The target is 7,8-dihydroneopterin aldolase from an Actinomycetes bacterium, an enzyme of folate synthesis. The site is an exposed strand near the start of its chain, together with a neighbouring helix that carries Y53, T57, A58 and A61.

Target sequence: MDRITIRGLVARTSVGVSTEERARPQTVVIDIVIEADLAPAGRSDDLADTISYSEVTAEVAGLVASSSASLLEHLAERIATELLARHDARNVVVEIGKEPPPVPQDVAGISVRIERPGAPEV

Starting binder, an 81-residue minibinder: GIISYEEITEDMFPLMFAEIEREGLPSLYFVGVLDKDGNFYTAELTKEQFEDIYKDFKKNKSEIISFFEKYDIDLEEVYKQ

A model of the two together, with the target as the first chain:
């Protein structure tokens, strides 16, 4: 069983498509673990195998960039759901934290961590 | 396409790091950026490069551009087809 670990995807929240709107960052850091049976490392010229790794990373980046990040729980659930559905994954763990805003010292950073198993083996 | 580190701009976000663990094989390491039009560019890193860039996320995005320059990293566009 192979494991894809995405460590420290850093994104800024964006609600608009304009360059000016991207200048208002609210930073999130995302860690993801995907457990799946990937194709054996054989087909270096097999575009499907290459797409499997690159497609996962591109999917996650795209979901984060296009989402309203006001509800971290929903973003984490959406990422997990998409990864389970698209990659026949056996298990997915998603953790999302915000870089802390200027808040009182007694408030730690806010994060969400979920784990979602895939369909049972038949 | 391919882009060089000299073509990476401050509006290329989000940044992503990926480690791929494979049973019985060495891990693969990647970094990637998304441009303003939604195109994703990625490069494979050595383990040492991955750990160097991953150490400190508190720096602004100019630090990440310096990482690409430091290691002379070229990024390849991901194609879906």
């Amino acid at each position: 069983m192979d494991r894809i670990t995405i460590r420290g995807l850093v994104a800024r929240t964006s609600v608009g498509v304009s360059t000016e709107e991207r200048a208002r960052p609210q930073t999130v850091v995302i860690d993801i673990v995907i457990e799946a049976d990937l194709a054996p490392a054989g087909r270096s010229d097999d575009l499907a195998d290459t797409i499997s790794y690159s497609e996962v990373t591109a999917e996650v980046a795209g979901l984060v960039a296009s989402s309203s990040a006001s509800l971290l729980e929903h973003l984490a659930e959406r990422i997990a759901t998409e990864l389970l559905a698209r990659h026949d994954a056996r298990n997915v763990v998603v953790e999302i934290g915000k870089e802390p805003p200027p808040v009182p010292q007694d408030v730690a950073g806010i994060s969400v961590r979920i784990e979602r198993p895939g369909a049972p083996e038949v | 396409g391919i882009i060089s580190y000299e073509e990476i701009t401050e509006d290329m976000f989000p940044l992503m790091f990926a480690e791929i663990e494979r049973e019985g094989l060495p891990s693969l390491y990647f970094v990637g950026v998304l441009d303003k039009d939604g195109n994703f560019y990625t490069a494979e890193l050595t383990k040492e490069q991955f750990e160097d860039i991953y150490k400190d996320f508190k720096k602004n995005k100019s630090e990440i551009i310096s990482f690409f320059e430091k290691y002379d990293i070229d990024l390849e566009e991901v194609y879906k087809q």

All structures and binding outcomes here are computed from models of the two proteins together, with nothing measured. At the start, the binder's first strand pairs with the target's strand through backbone hydrogen bonds to R3, T5, R7 and V10. Each step makes one or two swaps in the baseline, the best design so far.

If we introduce A18L, should we expect the binder to improve? No, expect no meaningful change. On the binder's first strand, alanine touches the target's I6, while the longer leucine reaches Y53 and T57 instead. Exchanging one nonpolar contact for others seems to bring no net gain, and the alanine stays.

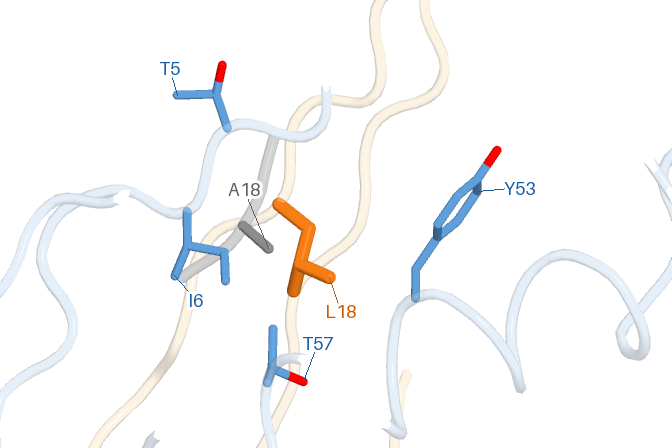
A18L is shown with the target's T5, I6, Y53 and T57, with the old side chain gray, the new one orange and target residues blue. Only one of the repeated predictions is pictured each time, with dashes for its possible hydrogen bonds; the description keeps to bonds found in a majority of the models.

Is the F30Y variant predicted to bind the target more strongly? Yes, it appears to. Phenylalanine on the binder's second strand has no lasting contact, but tyrosine rests against the target's Y53. The binder shifts, bringing its A18 and F40 onto Y53 too, while F40 leaves the target's A58. Gathering nonpolar surface around that aromatic ring may explain the gain. F30Y joins the baseline.

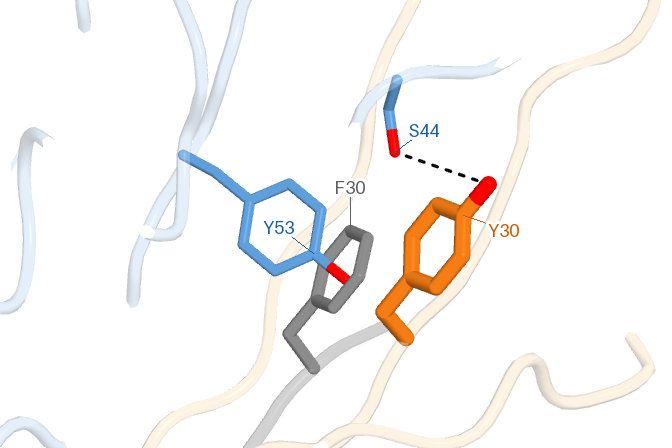
F30Y is shown with the target's S44 and Y53.

Is F50Y likely to strengthen binding? No, it is probably neutral. Neither ring at this position in the binder's first helix keeps contact with the target, so the added hydroxyl has no evident partner. The swap is set aside.

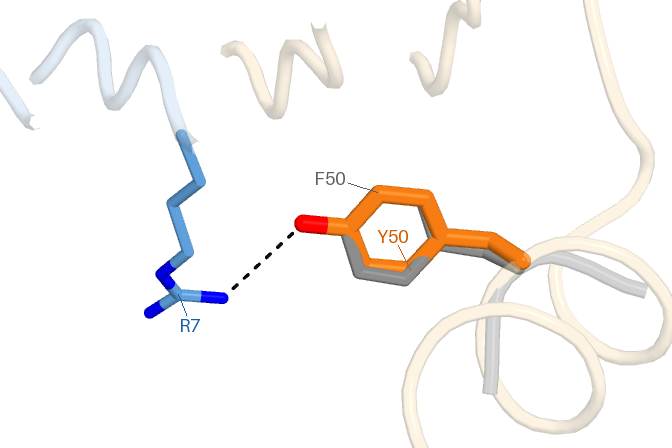
F50Y is shown with the target's R7.

Should we expect F40Y to improve the binder? No, expect a decline. Phenylalanine on the binder's third strand lies against the target's Y53, S54 and T57, whereas tyrosine meets T57 and A61. Losing touch with Y53 may be the cost, or the hydroxyl may sit poorly on this largely nonpolar patch. F40 stays.

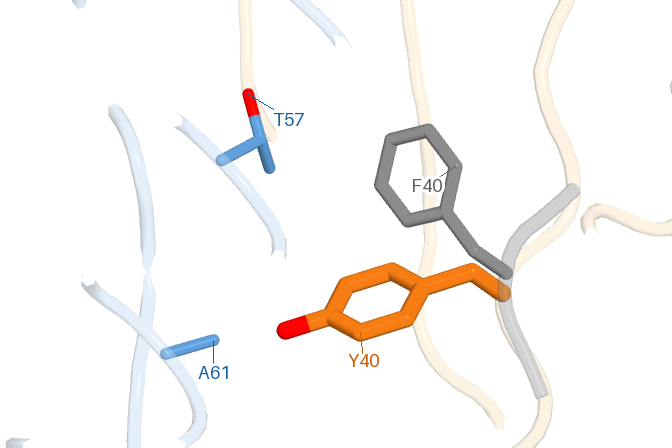
F40Y is shown with the target's T57 and A61, with the old binder laid onto the new pose.

Is the F13L/V78G variant predicted to bind more strongly? No, it appears comparable. On the binder's first strand, leucine keeps phenylalanine's contact with the target's V10 and trades A11 for R12. In the second helix, valine touches the target's D45, while glycine, with no side chain, only grazes S54. The two effects could be small or could cancel, and neither swap is kept.

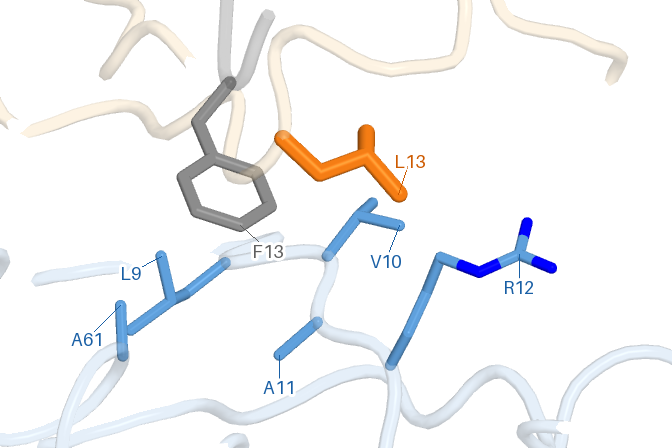
F13L is shown with the target's L9, V10, A11, R12 and A61.

Is L34I/F57T likely to strengthen binding? No, it probably weakens it. Leucine on the binder's second strand rests on the target's A58, but isoleucine only brushes L9, T57 and A61. In the first helix, the small threonine loses phenylalanine's contact with the target's G8. The binder's T42 also loses a hydrogen bond to the target's Y53. Looser packing is a plausible cause, though neither swap can be singled out. Both are dropped.

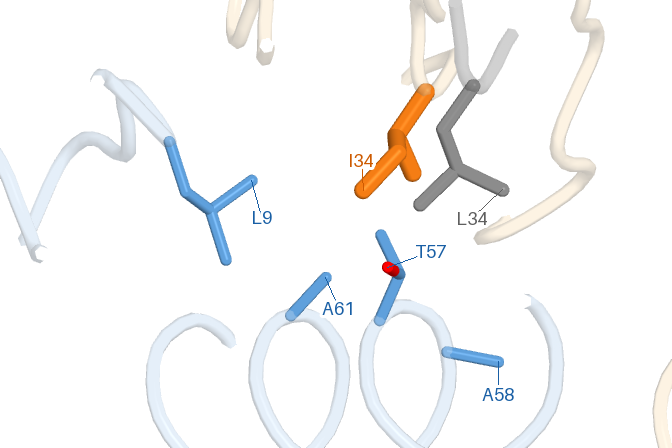
L34I is shown with the target's L9, T57, A58 and A61.

If we introduce K61L, should we expect an improvement? No, expect a decline. Lysine in the binder's first helix just reaches the target's V29, and leucine finds no stable contact. The binder shifts and its F40 comes off the target's Y53. In this arrangement, the leucine seems to have nothing to bury itself against. The baseline is unchanged.

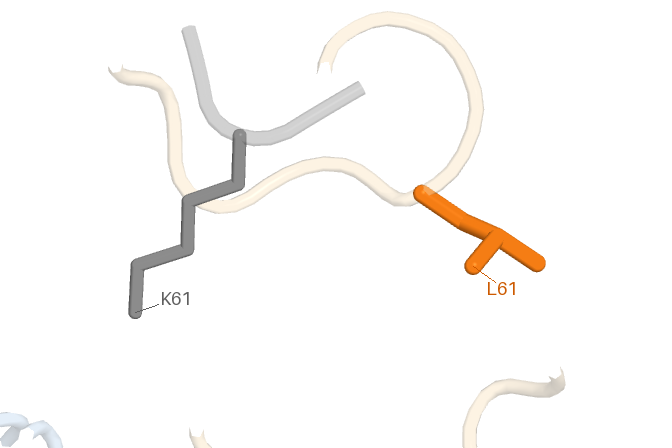
K61L is shown with the old binder laid onto the new pose and no target residue close enough to draw.

Is the E63S variant predicted to bind more strongly? No, it appears to bind more weakly. Neither residue at this position in the first helix holds a target contact, yet the binder moves. Its A18 and F40 leave the target's Y53, and its E23 loses a backbone hydrogen bond to D2. New contacts from the binder's P14 to A11 and F40 to A58 apparently do not compensate. The effect looks indirect, and E63 stays.

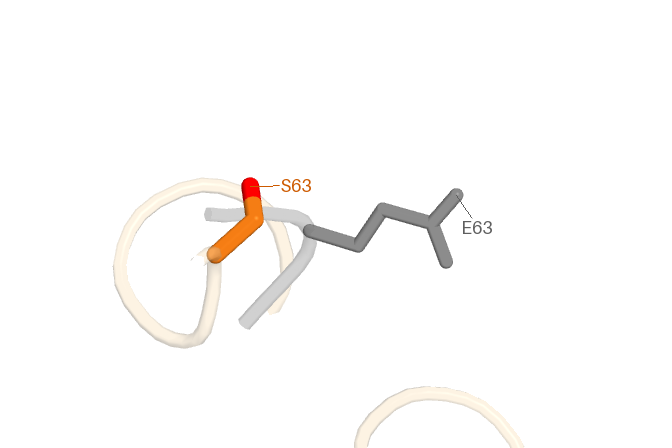
E63S is shown with the old binder laid onto the new pose and no target residue near enough to draw.

Is E23D likely to strengthen binding? No, it probably weakens it. In the loop after the binder's first strand, glutamate lies against the target's M1, hydrogen-bonds to its backbone and makes a backbone hydrogen bond with D2. Aspartate, one carbon shorter, keeps only the bond to M1. It no longer sits close to D2's like charge, and the binder's T42 gains contact with the target's Y53, but glutamate's reach seems to matter more. E23 stays.

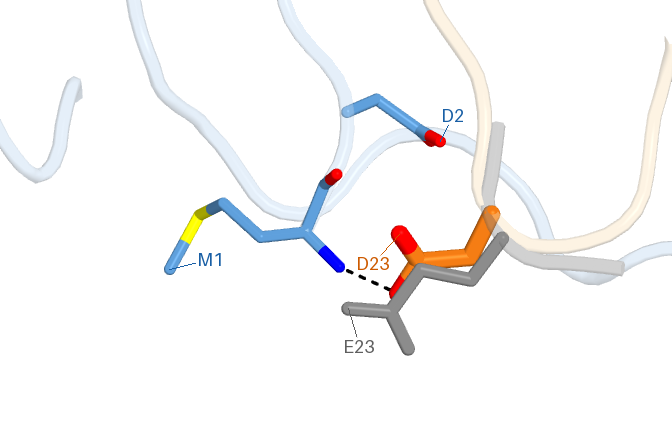
E23D is shown with the target's M1 and D2.

Should we expect L15E to improve the binder? No, expect a steep decline. Leucine on the binder's first strand lightly touches the target's G8, L9 and V10. With glutamate, the model cannot place the binder with any confidence. A charge beside this nonpolar stretch may disrupt the strand pairing or the binder's own fold, but the contacts cannot settle which. The swap is discarded.

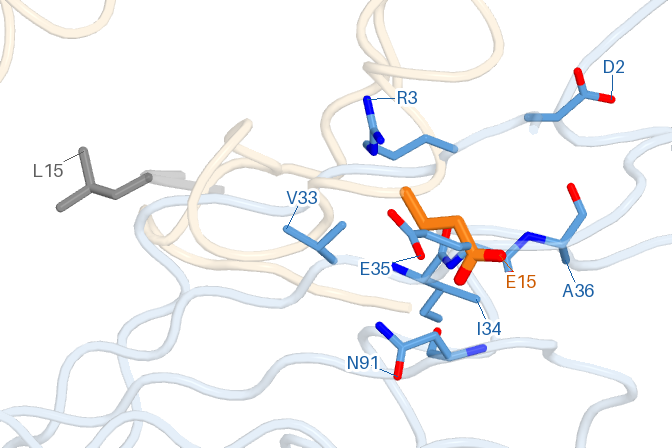
The L15E variant is laid onto the earlier design's pose, with the target's D2, R3, V33, I34, E35, A36 and N91 drawn.

Is the F57Y variant predicted to bind more strongly? No, it appears comparable. Tyrosine keeps the first helix in contact with the target's G8 and also reaches V29, while the binder's K58 forms a salt bridge with the target's E99. Glycine leaves room for a flat ring, and either ring seems to serve. The baseline keeps F57.

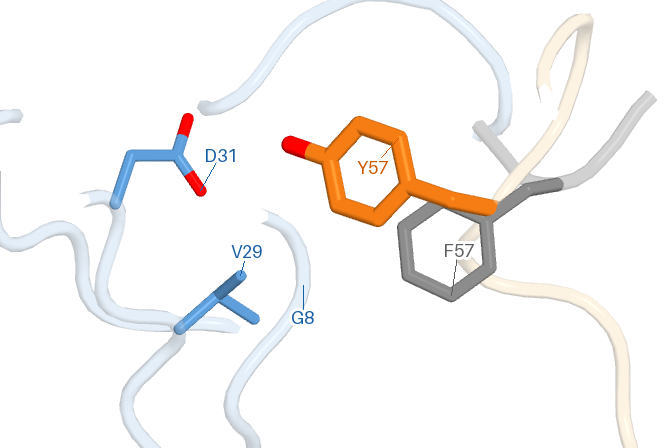
F57Y is shown with the target's G8, V29 and D31.

Is I53K likely to strengthen binding? Yes, and the predicted gain is large. Neither isoleucine nor lysine at this position in the binder's first helix makes lasting contact with the target. The binder shifts, however, so that its I65 meets the target's T27 and E99 and its F68 meets V10, while its F40 leaves Y53, S54 and T57. The benefit may come from seating the first helix more fully, though the contacts do not show why lysine causes this. I53K enters the baseline.

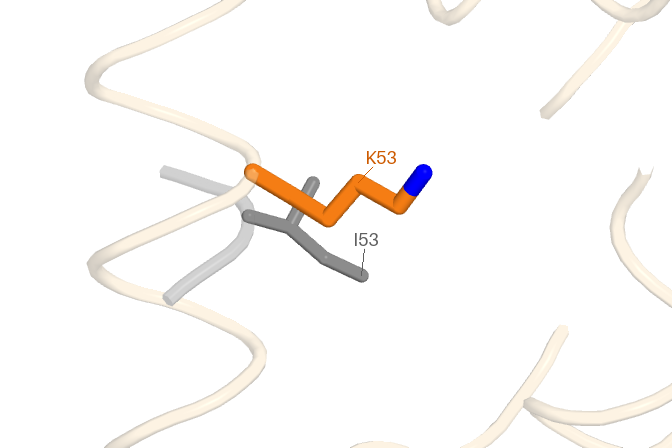
I53K is shown with no target residue close enough to draw.

If we introduce L15T/I73D, should we expect an improvement? No, expect a steep decline. The binder's L15 now rests on the target's V10 and shares a backbone hydrogen bond with it. Threonine bonds to the backbone of R12 instead, and the binder takes a different pose. In a binder loop, aspartate loses isoleucine's faint contact with R12. A disturbed strand pairing would fit the L15E result, although I73D may share the blame. Neither is kept.

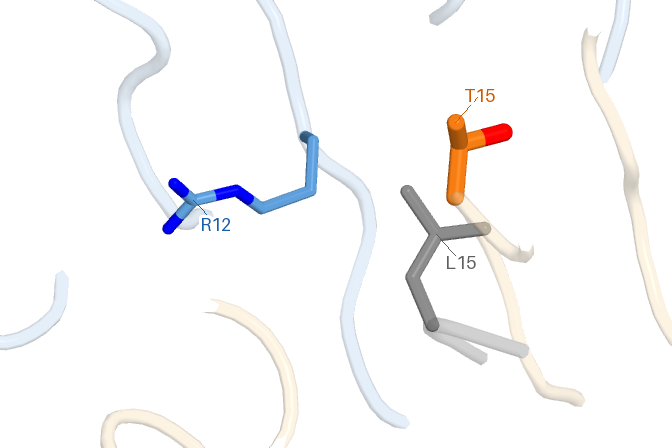
L15T is shown with the target's R12, with the old binder laid onto the new pose.

Is the K61L/F68V variant predicted to bind more strongly? Yes, it appears to. Both swaps lie in the binder's first helix. Leucine gives up lysine's salt bridge with the target's E99 but still lies against that residue and adds V29. The smaller valine touches the target's R12, where phenylalanine touched V10. K61L alone was unfavorable on the earlier baseline, so the shifted helix may now give leucine a surface to cover, or F68V may supply the gain. The pair is carried forward together.

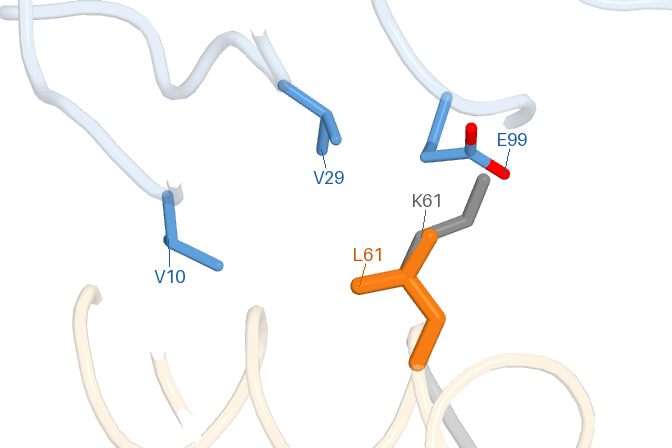
K61L is shown with the target's V10, V29 and E99.

Is E19N likely to strengthen binding? No, it is probably neutral. Asparagine keeps the first strand's backbone hydrogen bond with the target's T5, a bond that needs no particular side chain. The binder's R22 gains contact with the target's L38, while its E21 and V68 stop packing against R3 and R12 respectively. E19 stays.

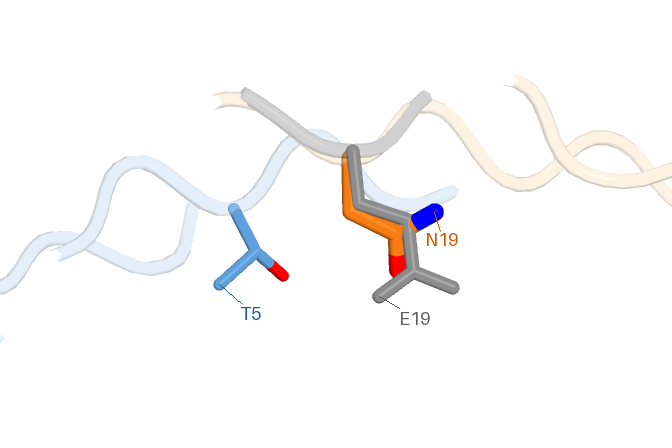
E19N is shown with the target's T5.

Should we expect F57Y to improve the present baseline? No, expect no meaningful change. Phenylalanine now covers the target's G8 and V10. Tyrosine stays on G8 and hydrogen-bonds to its backbone but loses V10, which may be an even trade. F57 is retained.

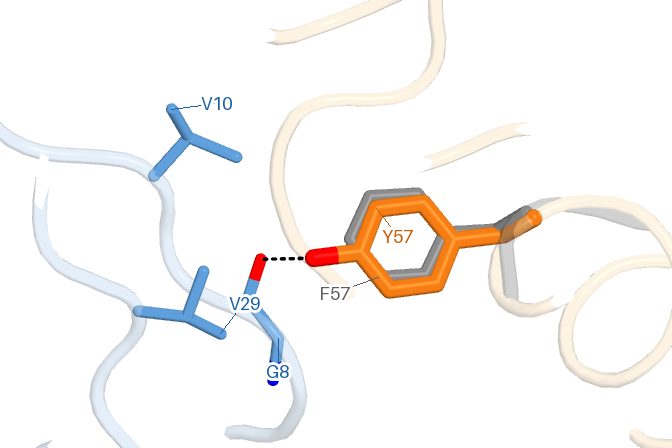
F57Y is shown with the target's G8, V10 and V29.

Is the E19L variant predicted to bind more strongly? No, it appears comparable. Leucine preserves the backbone bond to the target's T5 and adds side-chain contact with it, while the binder's L61 loses the target's E99 and its V68 loses R12. With acidic, neutral polar and nonpolar residues faring alike, the backbone seems to do the work here. The swap is not kept.

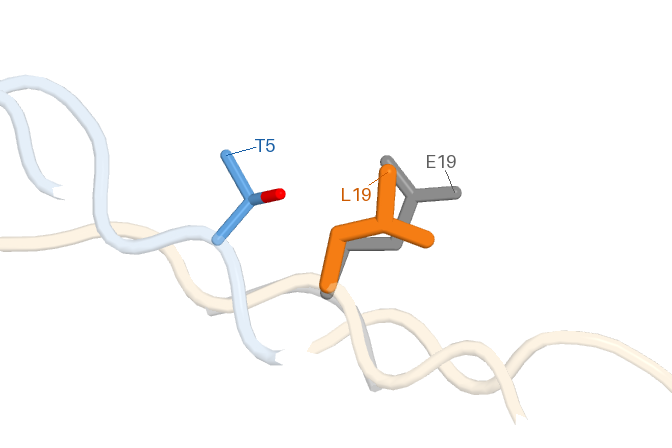
E19L is shown with the target's T5.

Is F50Y likely to strengthen binding in the present baseline? No, it is probably neutral. Phenylalanine in the first helix has no steady partner, and tyrosine only skims the target's R7, apparently too lightly to matter. The baseline stands.

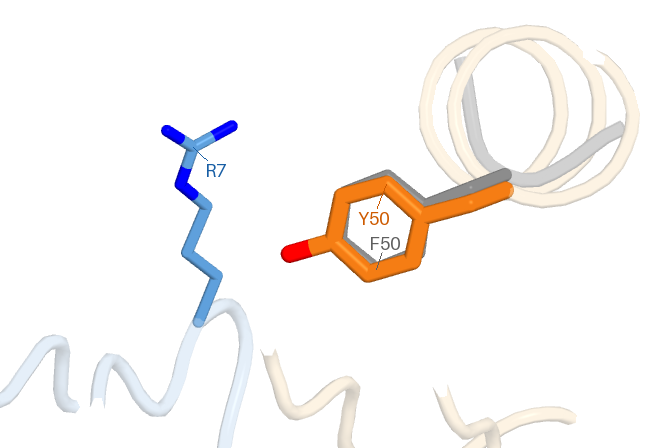
F50Y is shown with the target's R7.

The best design carries F30Y/I53K/K61L/F68V. It is predicted to bind far better than the starting binder, and its interface is modelled with confidence.

Final binder: GIISYEEITEDMFPLMFAEIEREGLPSLYYVGVLDKDGNFYTAELTKEQFEDKYKDFKKNLSEIISFVEKYDIDLEEVYKQ

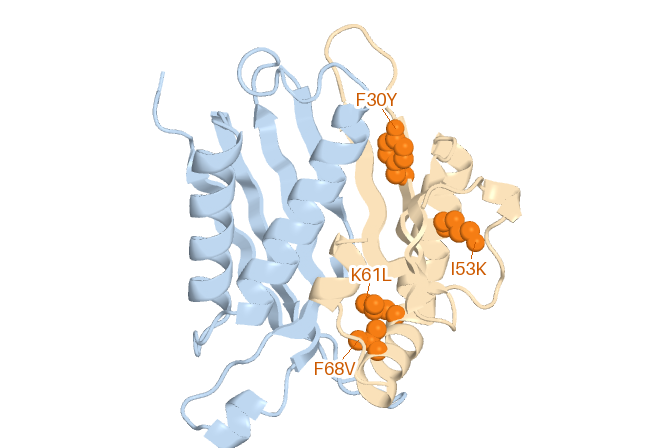
The whole final complex is shown with the target pale blue, the binder pale orange and the side chains that differ from the start as orange spheres.

What does this target want from a binder? The predictions favor a paired strand, with the binder's L15, F17, E19 and E21 making backbone bonds to the target's V10, R7, T5 and R3. Position 19 tolerates varied side chains, while nonpolar leucine is favored at 15 and the reach of glutamate at 23. Beside the strand, the binder's M16, A18, I20 and Y30 gather around the target's Y53, with tyrosine preferred to phenylalanine at 30.

In the binder's first helix, the predictions favor lysine at 53, apparently for an indirect effect, and accept either aromatic ring tried at 57, over the target's G8. The nonpolar L61, I65 and V68 cover the target's V29, E99, T27 and R12, with L61 and V68 supported only as a pair. In the second helix, the binder's L75 and Y79 lie across the target's L9 to R12, and Y79 also reaches T57, A58 and A61, though neither position was varied.

The predictions argue against an acidic residue at 15, shorter side chains at 23 and 63, and the pairs L15T/I73D and L34I/F57T. Tyrosine at 40 is also disfavored, at least in the earlier pose. Because the pose can shift, an added contact is not always a predicted gain, and each swap needs judging in the design that will carry it.